# Designing a minibinder against TonB

The target, TonB from Gammaproteobacteria: MNKSNLLVVSALFALSACSTVNQTVVTESLDLVGNKEAVEKYWVVERKVAPEYPLAAGKNGISGCVEFKLLIDGDGKPQNLTVIKSFPGSTFNKKAYEAMRKWQWTPAASNTQKQPVLTTIQLDFTTQKSVNHAEAYAACKI

The starting binder, 73 residues long: QTNLEIVEELLDELREEARKKKENRLGRAEFEYKFEDEDDGDKYFVWVRYIFDDDDDDDDDDIDFFFVFEREN

Predicted complex (target, then binder):
């Protein structure tokens, strides 16, 4: 008389892992300052907004420039717009900033990870009646 | 090529385009050019802005043009 019923039911269900493919967005910036050709391999301008010419500068024949350092972020938006050069003084800074903040990029075909990049952009302001062209040329290298 | 030299090269075309827009009663007109310097491969984008006042009978030669350049180099 021996009756031992040992039922070990081990159901290992290998459920298909529901892997949600969350593409990792690259958040570290790539420093491409001084390498405009490389920027084009990552980002293509989709929208450029022209600055207004400051009224007083236009009336007085004042030419100059503003150069920004910026991050093109993973959405193709300009971030951290910082004036790194301007002439004369801050004359063009406000109008240049108001335009630059509206610029938009789209990823280049090879930029599948939407890599954020650091770059610079210079905007030059010139009028046909310029009274300070030589000074603007010296300061802006234009 | 300097920005002023580019401006001087464009002035006749710009004045003619401005006269056409004034004759068509546009009032205000803004237009843009893209211009590429072929000599050294430099590229730039030029916006040109000008304003007419509809009340103004002045000569078209007195049109003020305002230029903004973006240089790729």
């Amino acid at each position: 008389m021996n009756k031992s019923n040992l039922l070990v039911v081990s159901a290992l269900f290998a459920l298909s892992a529901c892997s949600t493919v969350n593409q990792t967005v690259v958040t570290e910036s790539l420093d491409l300052v001084g390498n405009k050709e490389a920027v084009e391999k990552y980002w293509v301008v989709e929208r450029k907004v022209a600055p207004e010419y400051p009224l007083a500068a236009g009336k007085n024949g004042i030419s100059g420039c503003v150069e920004f350092k910026l991050l093109i972020d993973g959405d193709g938006k300009p971030q951290n717009l910082t004036v790194i050069k301007s002439f004369p003084g801050s004359t063009f800074n406000k109008k240049a900033y108001e335009a630059m903040r509206k610029w938009q990029w789209t990823p280049a075909a090879s930029n599948t990870q939407k890599q954020p990049v650091l770059t610079t952009i210079q905007l030059d302001f010139t009028t046909q009646k310029s009274v300070n062209h030589a000074e603007a040329y010296a300061a802006c290298k234009i | 090529q300097t920005n002023l030299e580019i401006v001087e090269e464009l002035l006749d075309e710009l004045r003619e385009e401005a006269r056409k827009k004034k004759e068509n009663r546009l009032g205000r007109a803004e237009f843009e050019y893209k211009f590429e310097d072929e000599d050294d491969g430099d590229k730039y984008f030029v916006w040109v802005r000008y304003i007419f006042d509809d009340d103004d009978d002045d000569d078209d030669d007195d049109i003020d043009f305002f230029f903004v350049f973006e240089r790729e180099n």

The site centered on a TonB strand running from I121 to T126. The binder's third strand paired with it, backbone to backbone, at target D124 and T126. On one side, binder side chains met target K48, A50, P51, Y53 and W103, while the binder's first helix reached toward target Q128 and H133. All structures and binding effects described here were predicted by computation, and none was measured in a laboratory.

Each trial was made on the best design so far, called the working design, and compared with it. Substitutions always refer to the binder.

## The paired strand and the first helix

Trial 1 combined T2I, L4H, F67T and F69H. In the helix, T2 had rested on target Y137 and L4 on H133, while F67 and F69 had paired with and packed against target T126 and D124. Predicted affinity fell sharply, and the model could not place the binder reliably. Losing both phenylalanines may have stripped nonpolar cover from the strand pairing, though the helix substitutions could share the blame.

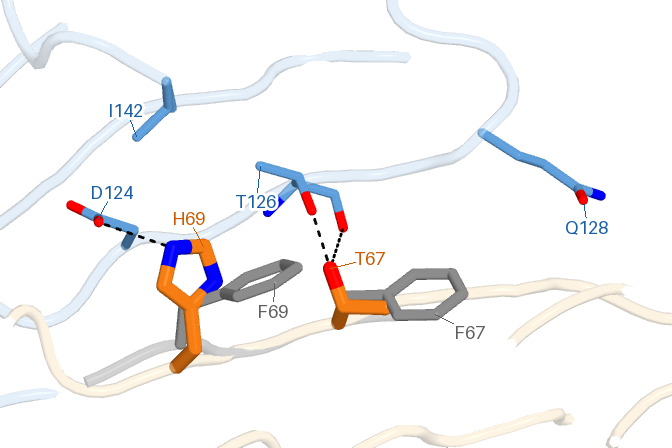
F67T and F69H near target D124, T126 and Q128, with old side chains in gray, new ones in orange and target residues in blue. Here and below, any dashes link polar atoms that lie close in one sampled model; only those that persist from model to model count as bonds in the text.

Trial 2 made L11F, at a helix residue touching target Q128, and F67H, opposite target T126. The calculation strongly disfavored the pair and gave no dependable binding geometry. Histidine may have covered T126 less well, or the new phenylalanine may have crowded Q128.

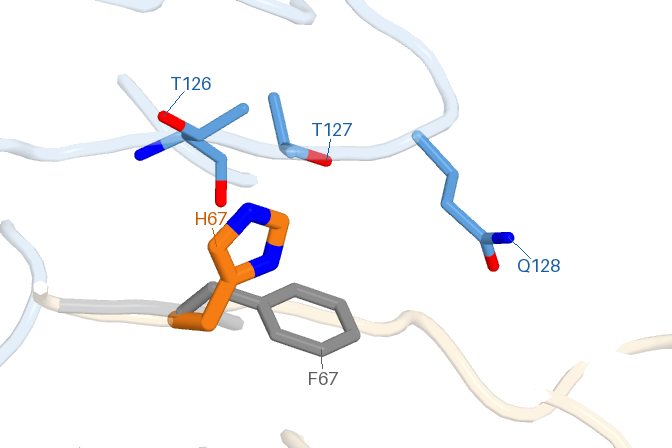
F67H beside target T126, T127 and Q128.

Trial 3 tried Q1N, at a terminus with no lasting target contact, and F67Y, again facing target T126. Predicted binding was weaker. The complex was too uncertain to show why such conservative substitutions hurt.

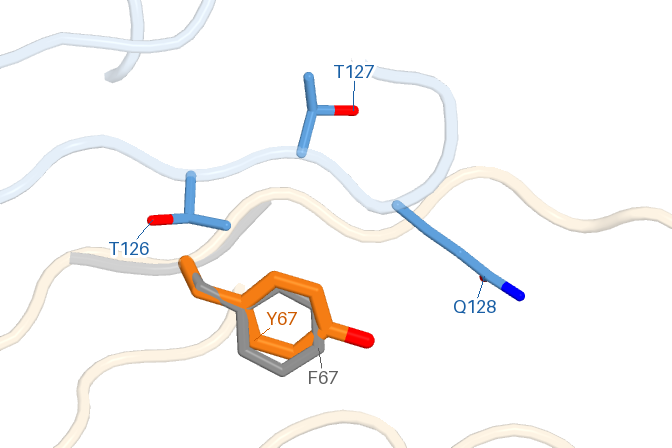
F67Y with target T126, T127 and Q128.

## The third strand and its flanking loops

Trial 4 brought F66L, F67L, E70V and E72D. F66 had lain on target Y53 and G58, and F67 on T126. E70 had formed a salt bridge with target K48 while touching W103 and L123, and E72 had sat near the like charge of target E40.

Predicted affinity was essentially unchanged, so the starting binder remained the working design. L67 preserved the pairing and packing at T126, suggesting that an aromatic ring was not essential there. L66 kept only Y53, V70 kept its packing without the salt bridge, and D72 still faced E40. New contacts from binder L4 and R15 to target Q128 may have offset the losses.

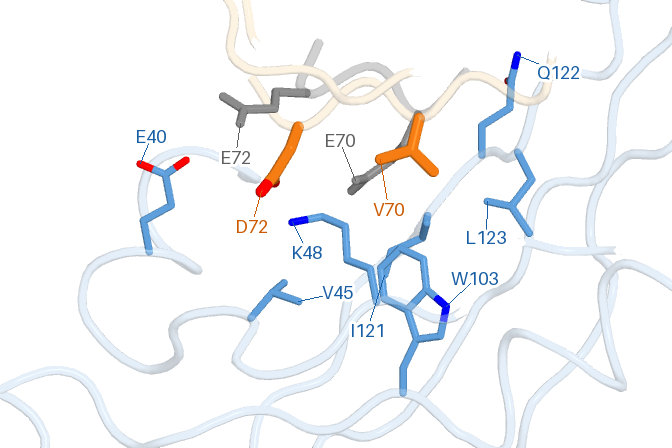
E70V and E72D among target E40, K48, W103 and L123.

Trial 5 paired L4R, in the helix against target H133, with F65M, in the loop against target Q128. The binder became less likely to bind, by the model. R4 still reached H133, but M65 only grazed T127 and Q128, and binder V7 lost contact with Q128. Looser packing around that glutamine was a plausible cause.

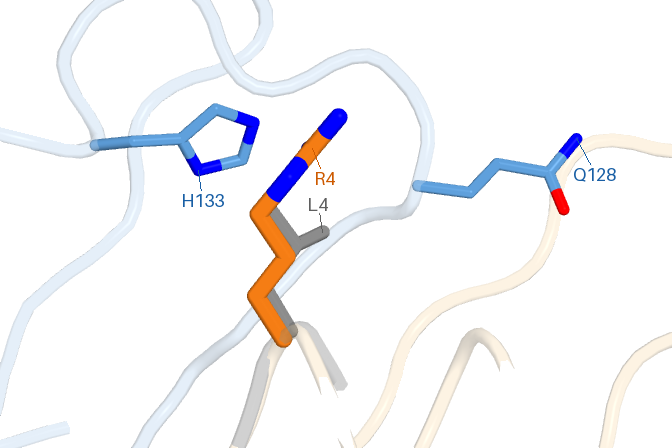
L4R next to target Q128 and H133.

Trial 6 introduced V7Y and F65Y, replacing two residues that had touched target Q128. The calculation disfavored them, and no trustworthy placement emerged. Two tyrosines may have been hard to fit around the same target side chain.

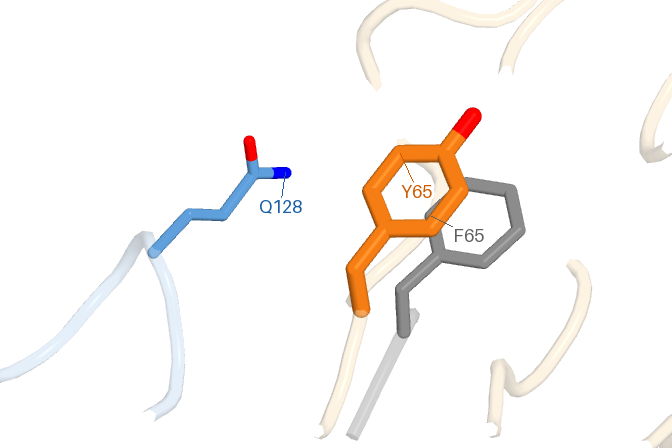
F65Y beside target Q128.

## The second strand and its neighbors

Trial 7 combined R15F, W47Y, F65Y and E72M. W47, on the second strand, had packed against target K48, A50 and W103. R15 had brushed target Q128, F65 had rested on it, and E72 had been near target E40. Predicted affinity fell, with the binder's position left unresolved. Tyrosine may have filled the tryptophan's space poorly, but F65Y was also shared with the previous trial.

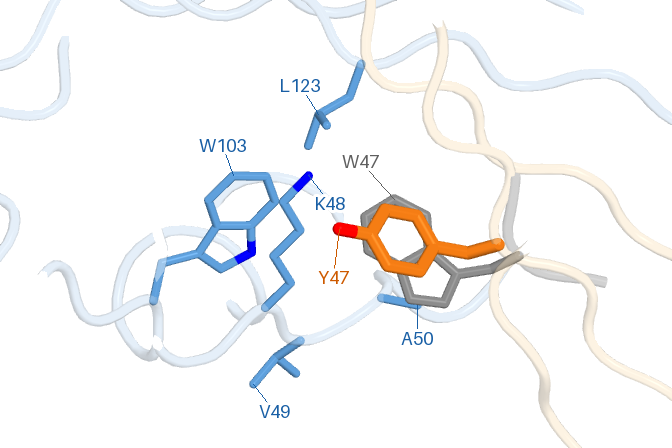
W47Y near target K48, A50 and W103.

Trial 8 made L11V, R49E, I63V and F67M. R49 had hydrogen-bonded to the backbone of target A50 and P51 and formed a salt bridge with E52. L11 had touched target Q128, the backbone of I63 had bonded to it, and F67 had paired with T126. The set was predicted to destabilize the complex severely, and no reliable pose remained. R49E was a natural suspect, since glutamate cannot donate those hydrogen bonds and would repel E52.

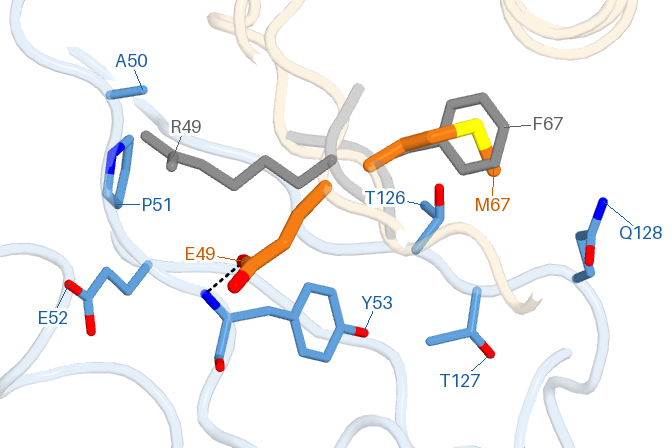
F67M and R49E with target A50, P51, E52 and T126.

## Both faces of the paired strand

Trial 9 tested L11T, F66W and F67H. The old residues had packed on target Q128, on Y53 and G58, and on T126, respectively. Predicted binding weakened, and the model settled on no clear arrangement. Histidine at 67 had now appeared in two disfavored designs, although both also altered L11.

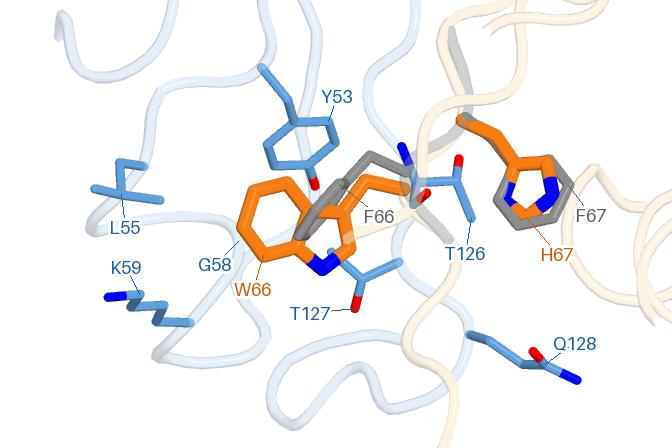
F66W and F67H near target Y53, L55, G58, K59 and T126.

Trial 10 combined L4A, I63V, F69H and E70A. L4 had touched target H133, I63 had bonded through its backbone to Q128, F69 had paired with D124, and E70 had met K48, W103 and L123. By the model, this variant was less likely to bind, and its contacts could not be read with confidence. Shrinking several interface side chains at once probably cost packing.

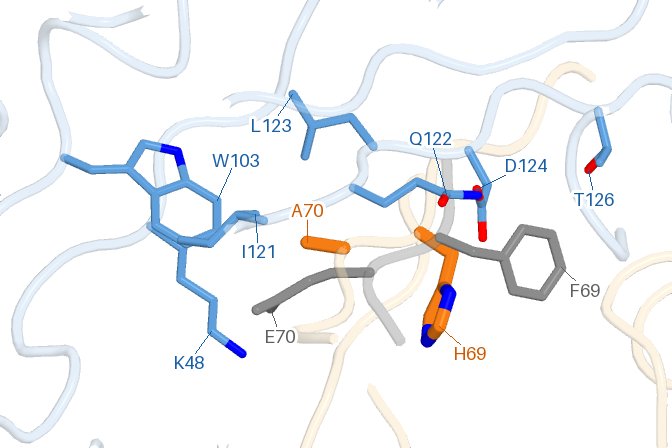
E70A and F69H by target K48, W103, L123 and D124.

Trial 11 made V7M, F66W and F67Y. V7 had touched target Q128, F66 had lain on Y53 and G58, and F67 had paired with T126. Predicted affinity rose, and this became the working design.

M7 reached both T126 and Q128. W66 spread across target Y53, L55, G58, K59 and T127, and Y67 kept the backbone pairing while hydrogen-bonding to Q128. Binder D62 and D64 gained hydrogen bonds to the target's Q128–K129 loop, although R49 lost its bonds to the target backbone. The broad indole and the longer methionine probably covered more surface. F66W and F67Y had each appeared in a disfavored design, so their value seemed to depend on the accompanying substitutions.

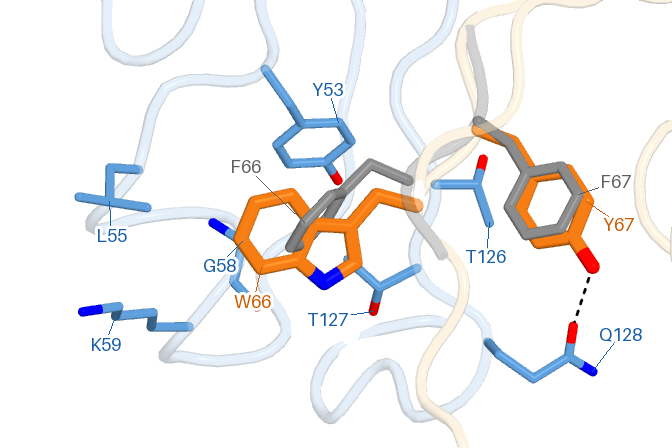
F66W and F67Y with target Y53, L55, G58, K59, T126 and Q128.

## The binder's ends and the third strand

Trial 12 introduced Q1N, L11E, D37V and E72L. Q1 and D37 had no steady partner on the target, L11 by now only skimmed target Q128, and E72 lay close to target E40. The calculation favored the set, and all four were carried forward.

N1 hydrogen-bonded to target H133 and packed on Y137, while L72 lightly touched K36, E40 and K48. E11 stayed marginal and V37 stayed off the interface. Binder E30 no longer sat near target E52, though binder R28 lost its salt bridge to that residue. Relief of charge repulsion and the new terminal contacts could both have helped.

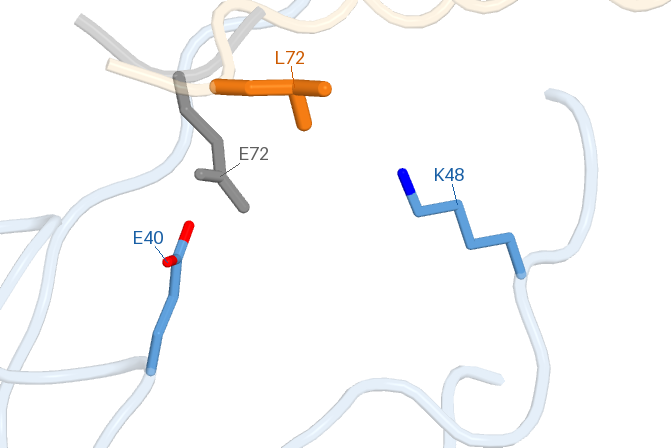
E72L near target E40 and K48.

Trial 13 tried M7L, Y67R and R71M. M7 had packed on target T126 and Q128, Y67 had hydrogen-bonded to both, and R71 had only fleeting contact with K36 and Q122. Predicted binding was much weaker, with no credible docking. The packing around T126 may have suffered from changing M7 and Y67 together.

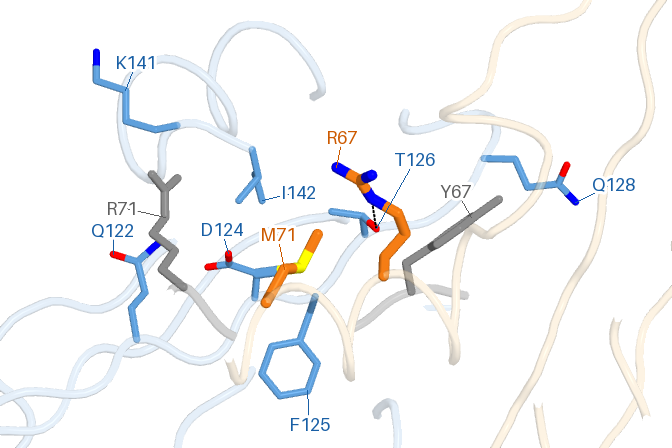
Y67R and R71M near target Q122, D124, T126 and Q128.

Trial 14 paired Y67R with I63L, at a loop residue that scarcely reached target K129. Again predicted affinity dropped steeply and the pose was uncertain. With only a mild substitution alongside it, Y67R was the likelier cause: a flexible, charged arginine seemed a poor replacement for a ring next to target T126 and Q128.

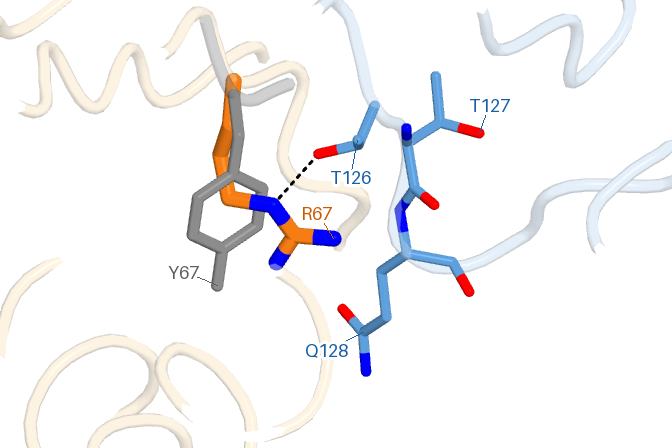
Y67R beside target T126, T127 and Q128.

Trial 15 made E70R, L72Y and N73D. E70 had bridged to target K48 and packed on W103 and L123, whereas L72 and N73 had only glancing contacts around target K36. The calculation heavily disfavored the result. R70 kept the packing but lost the salt bridge, and binder W47 lost contact with K48. Y72 barely reached K36, and D73 had no steady partner. Placing a positive charge near that lysine probably contributed.

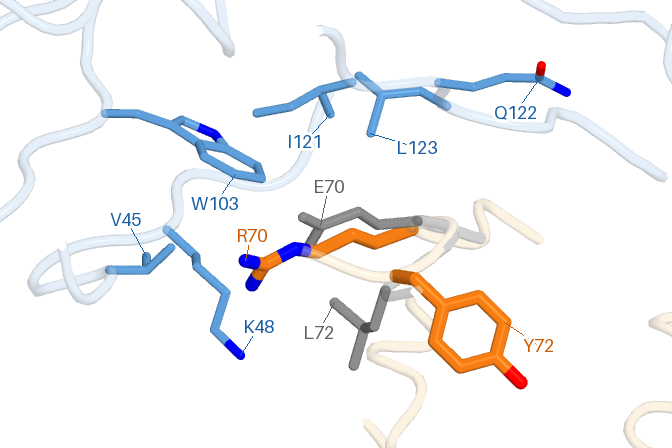
E70R and L72Y with target K48, W103 and L123.

Trial 16 combined N1K, D61Y, Y67N and E70I. N1 had met target H133 and Y137, D61 had no regular partner, Y67 had bonded to T126 and Q128, and E70 had bridged to K48. These were predicted to destabilize the complex greatly.

K1 lost its target contacts and Y61 made none. N67 kept the strand pairing but lost Q128, I70 packed without the salt bridge, and binder M7 came away from T126 and Q128. Since valine at 70 had been tolerated within trial 4, the lost bridge alone seemed an incomplete explanation, and the lost helix contacts probably mattered too.

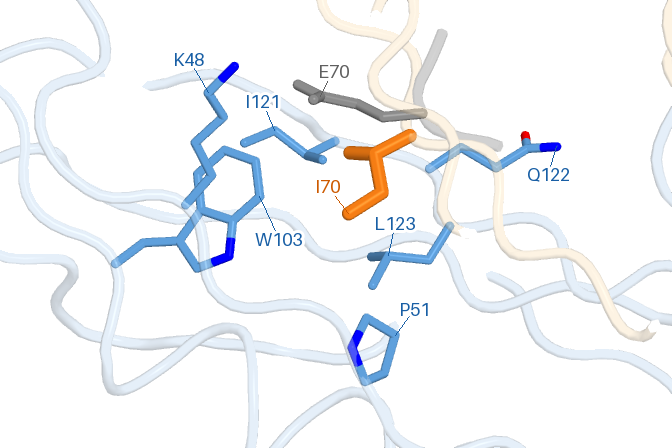
E70I among target K48, W103, I121 and L123.

## The helix and the first strand

Trial 17 made N3K and D39K. N3 had hydrogen-bonded to target D124 and touched I142, while D39, on the first strand, had no persistent target contact. Predicted binding was stronger, and both substitutions entered the working design. K3 packed against D124 and formed a salt bridge with it, and binder F69 gained packing on T126, although D64 and F65 lost hydrogen bonds to the target loop. The new charge pair was the most direct explanation, but K39, still off the interface, could have acted indirectly.

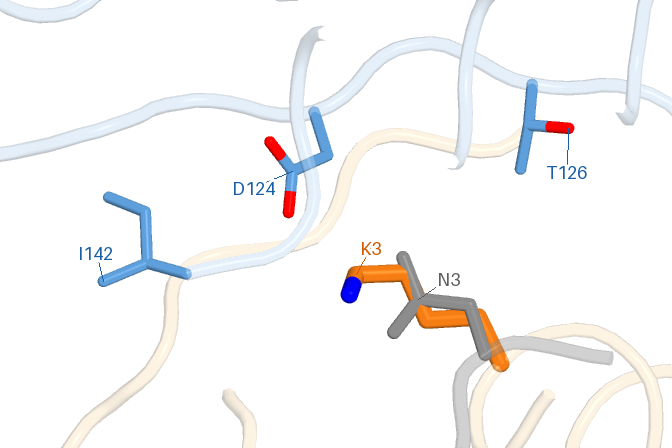
N3K next to target D124, T126 and I142.

Trial 18 brought K20E, E32L, K34S and R71Q. Neither lysine had a steady target contact, E32 had grazed target A50, and R71 had skimmed K36, Q122 and I142. Predicted affinity rose, and the set was kept.

L32 now packed on A50, a small nonpolar residue that likely suited leucine better than glutamate. E20 and S34 stayed off the interface, and Q71 remained peripheral. Binder L4 moved from target H133 to Q128, and E11 gained a hydrogen bond to Q128. No single substitution could be credited.

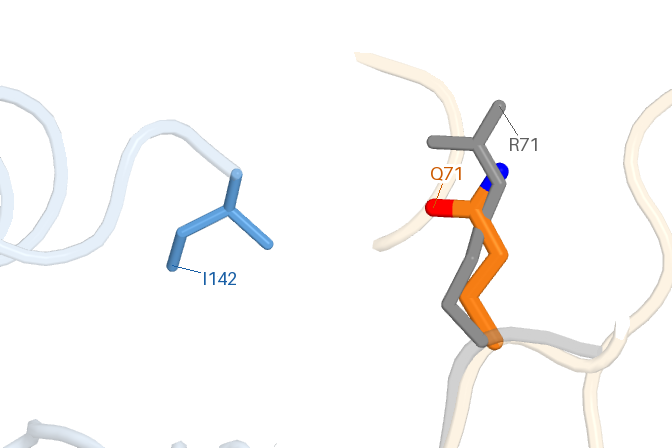
R71Q near target I142.

## The complex as a whole

The design from trial 18 was the best overall, with a confidently modelled interface and much stronger predicted binding than the starting binder.

Its sequence: NTKLEIMEELEDELREEAREKKENRLGRAEFLYSFEVEKDGDKYFVWVRYIFDDDDDDDDDDIDFWYVFEQLN

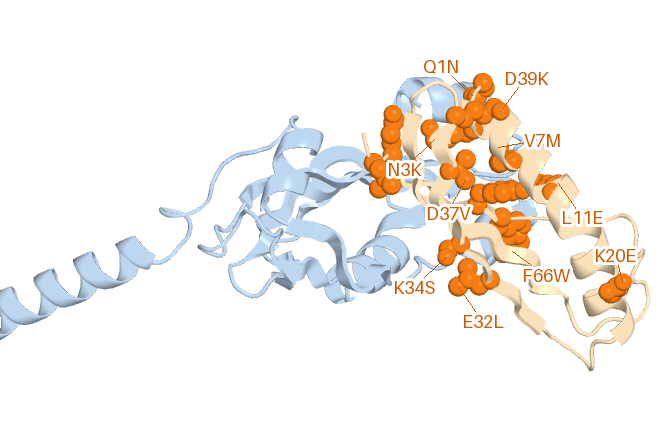
The final complex, with the target in pale blue, the binder in pale orange and side chains that differ from the start as orange spheres.

The predictions favored a strand paired with target D124 and T126 through the backbones of binder residues 69 and 67, with phenylalanine and tyrosine covering T126. On the other face, they favored a broad aromatic at 66 across target Y53, L55, G58 and K59, with binder V68 against P51, L123 and F125. Binder W47 and L32 supplied nonpolar packing around target A50, and the helix met target Q128 with L4, M7 and the hydrogen-bonding E11.

Around this core, the favored design matched charges: binder K3 with target D124, E70 with K48, D53 with K59, and D62 and D64 with K129. It also had a neutral residue at 72, near target E40.

The calculations argued most consistently against arginine, histidine or small polar residues at 67. Designs that reversed the charge at 49 or 70, or carried histidine at 69 or tyrosine at 65, were also disfavored. Each of these came with other substitutions, so the predictions supported the overall pattern more firmly than any single residue choice.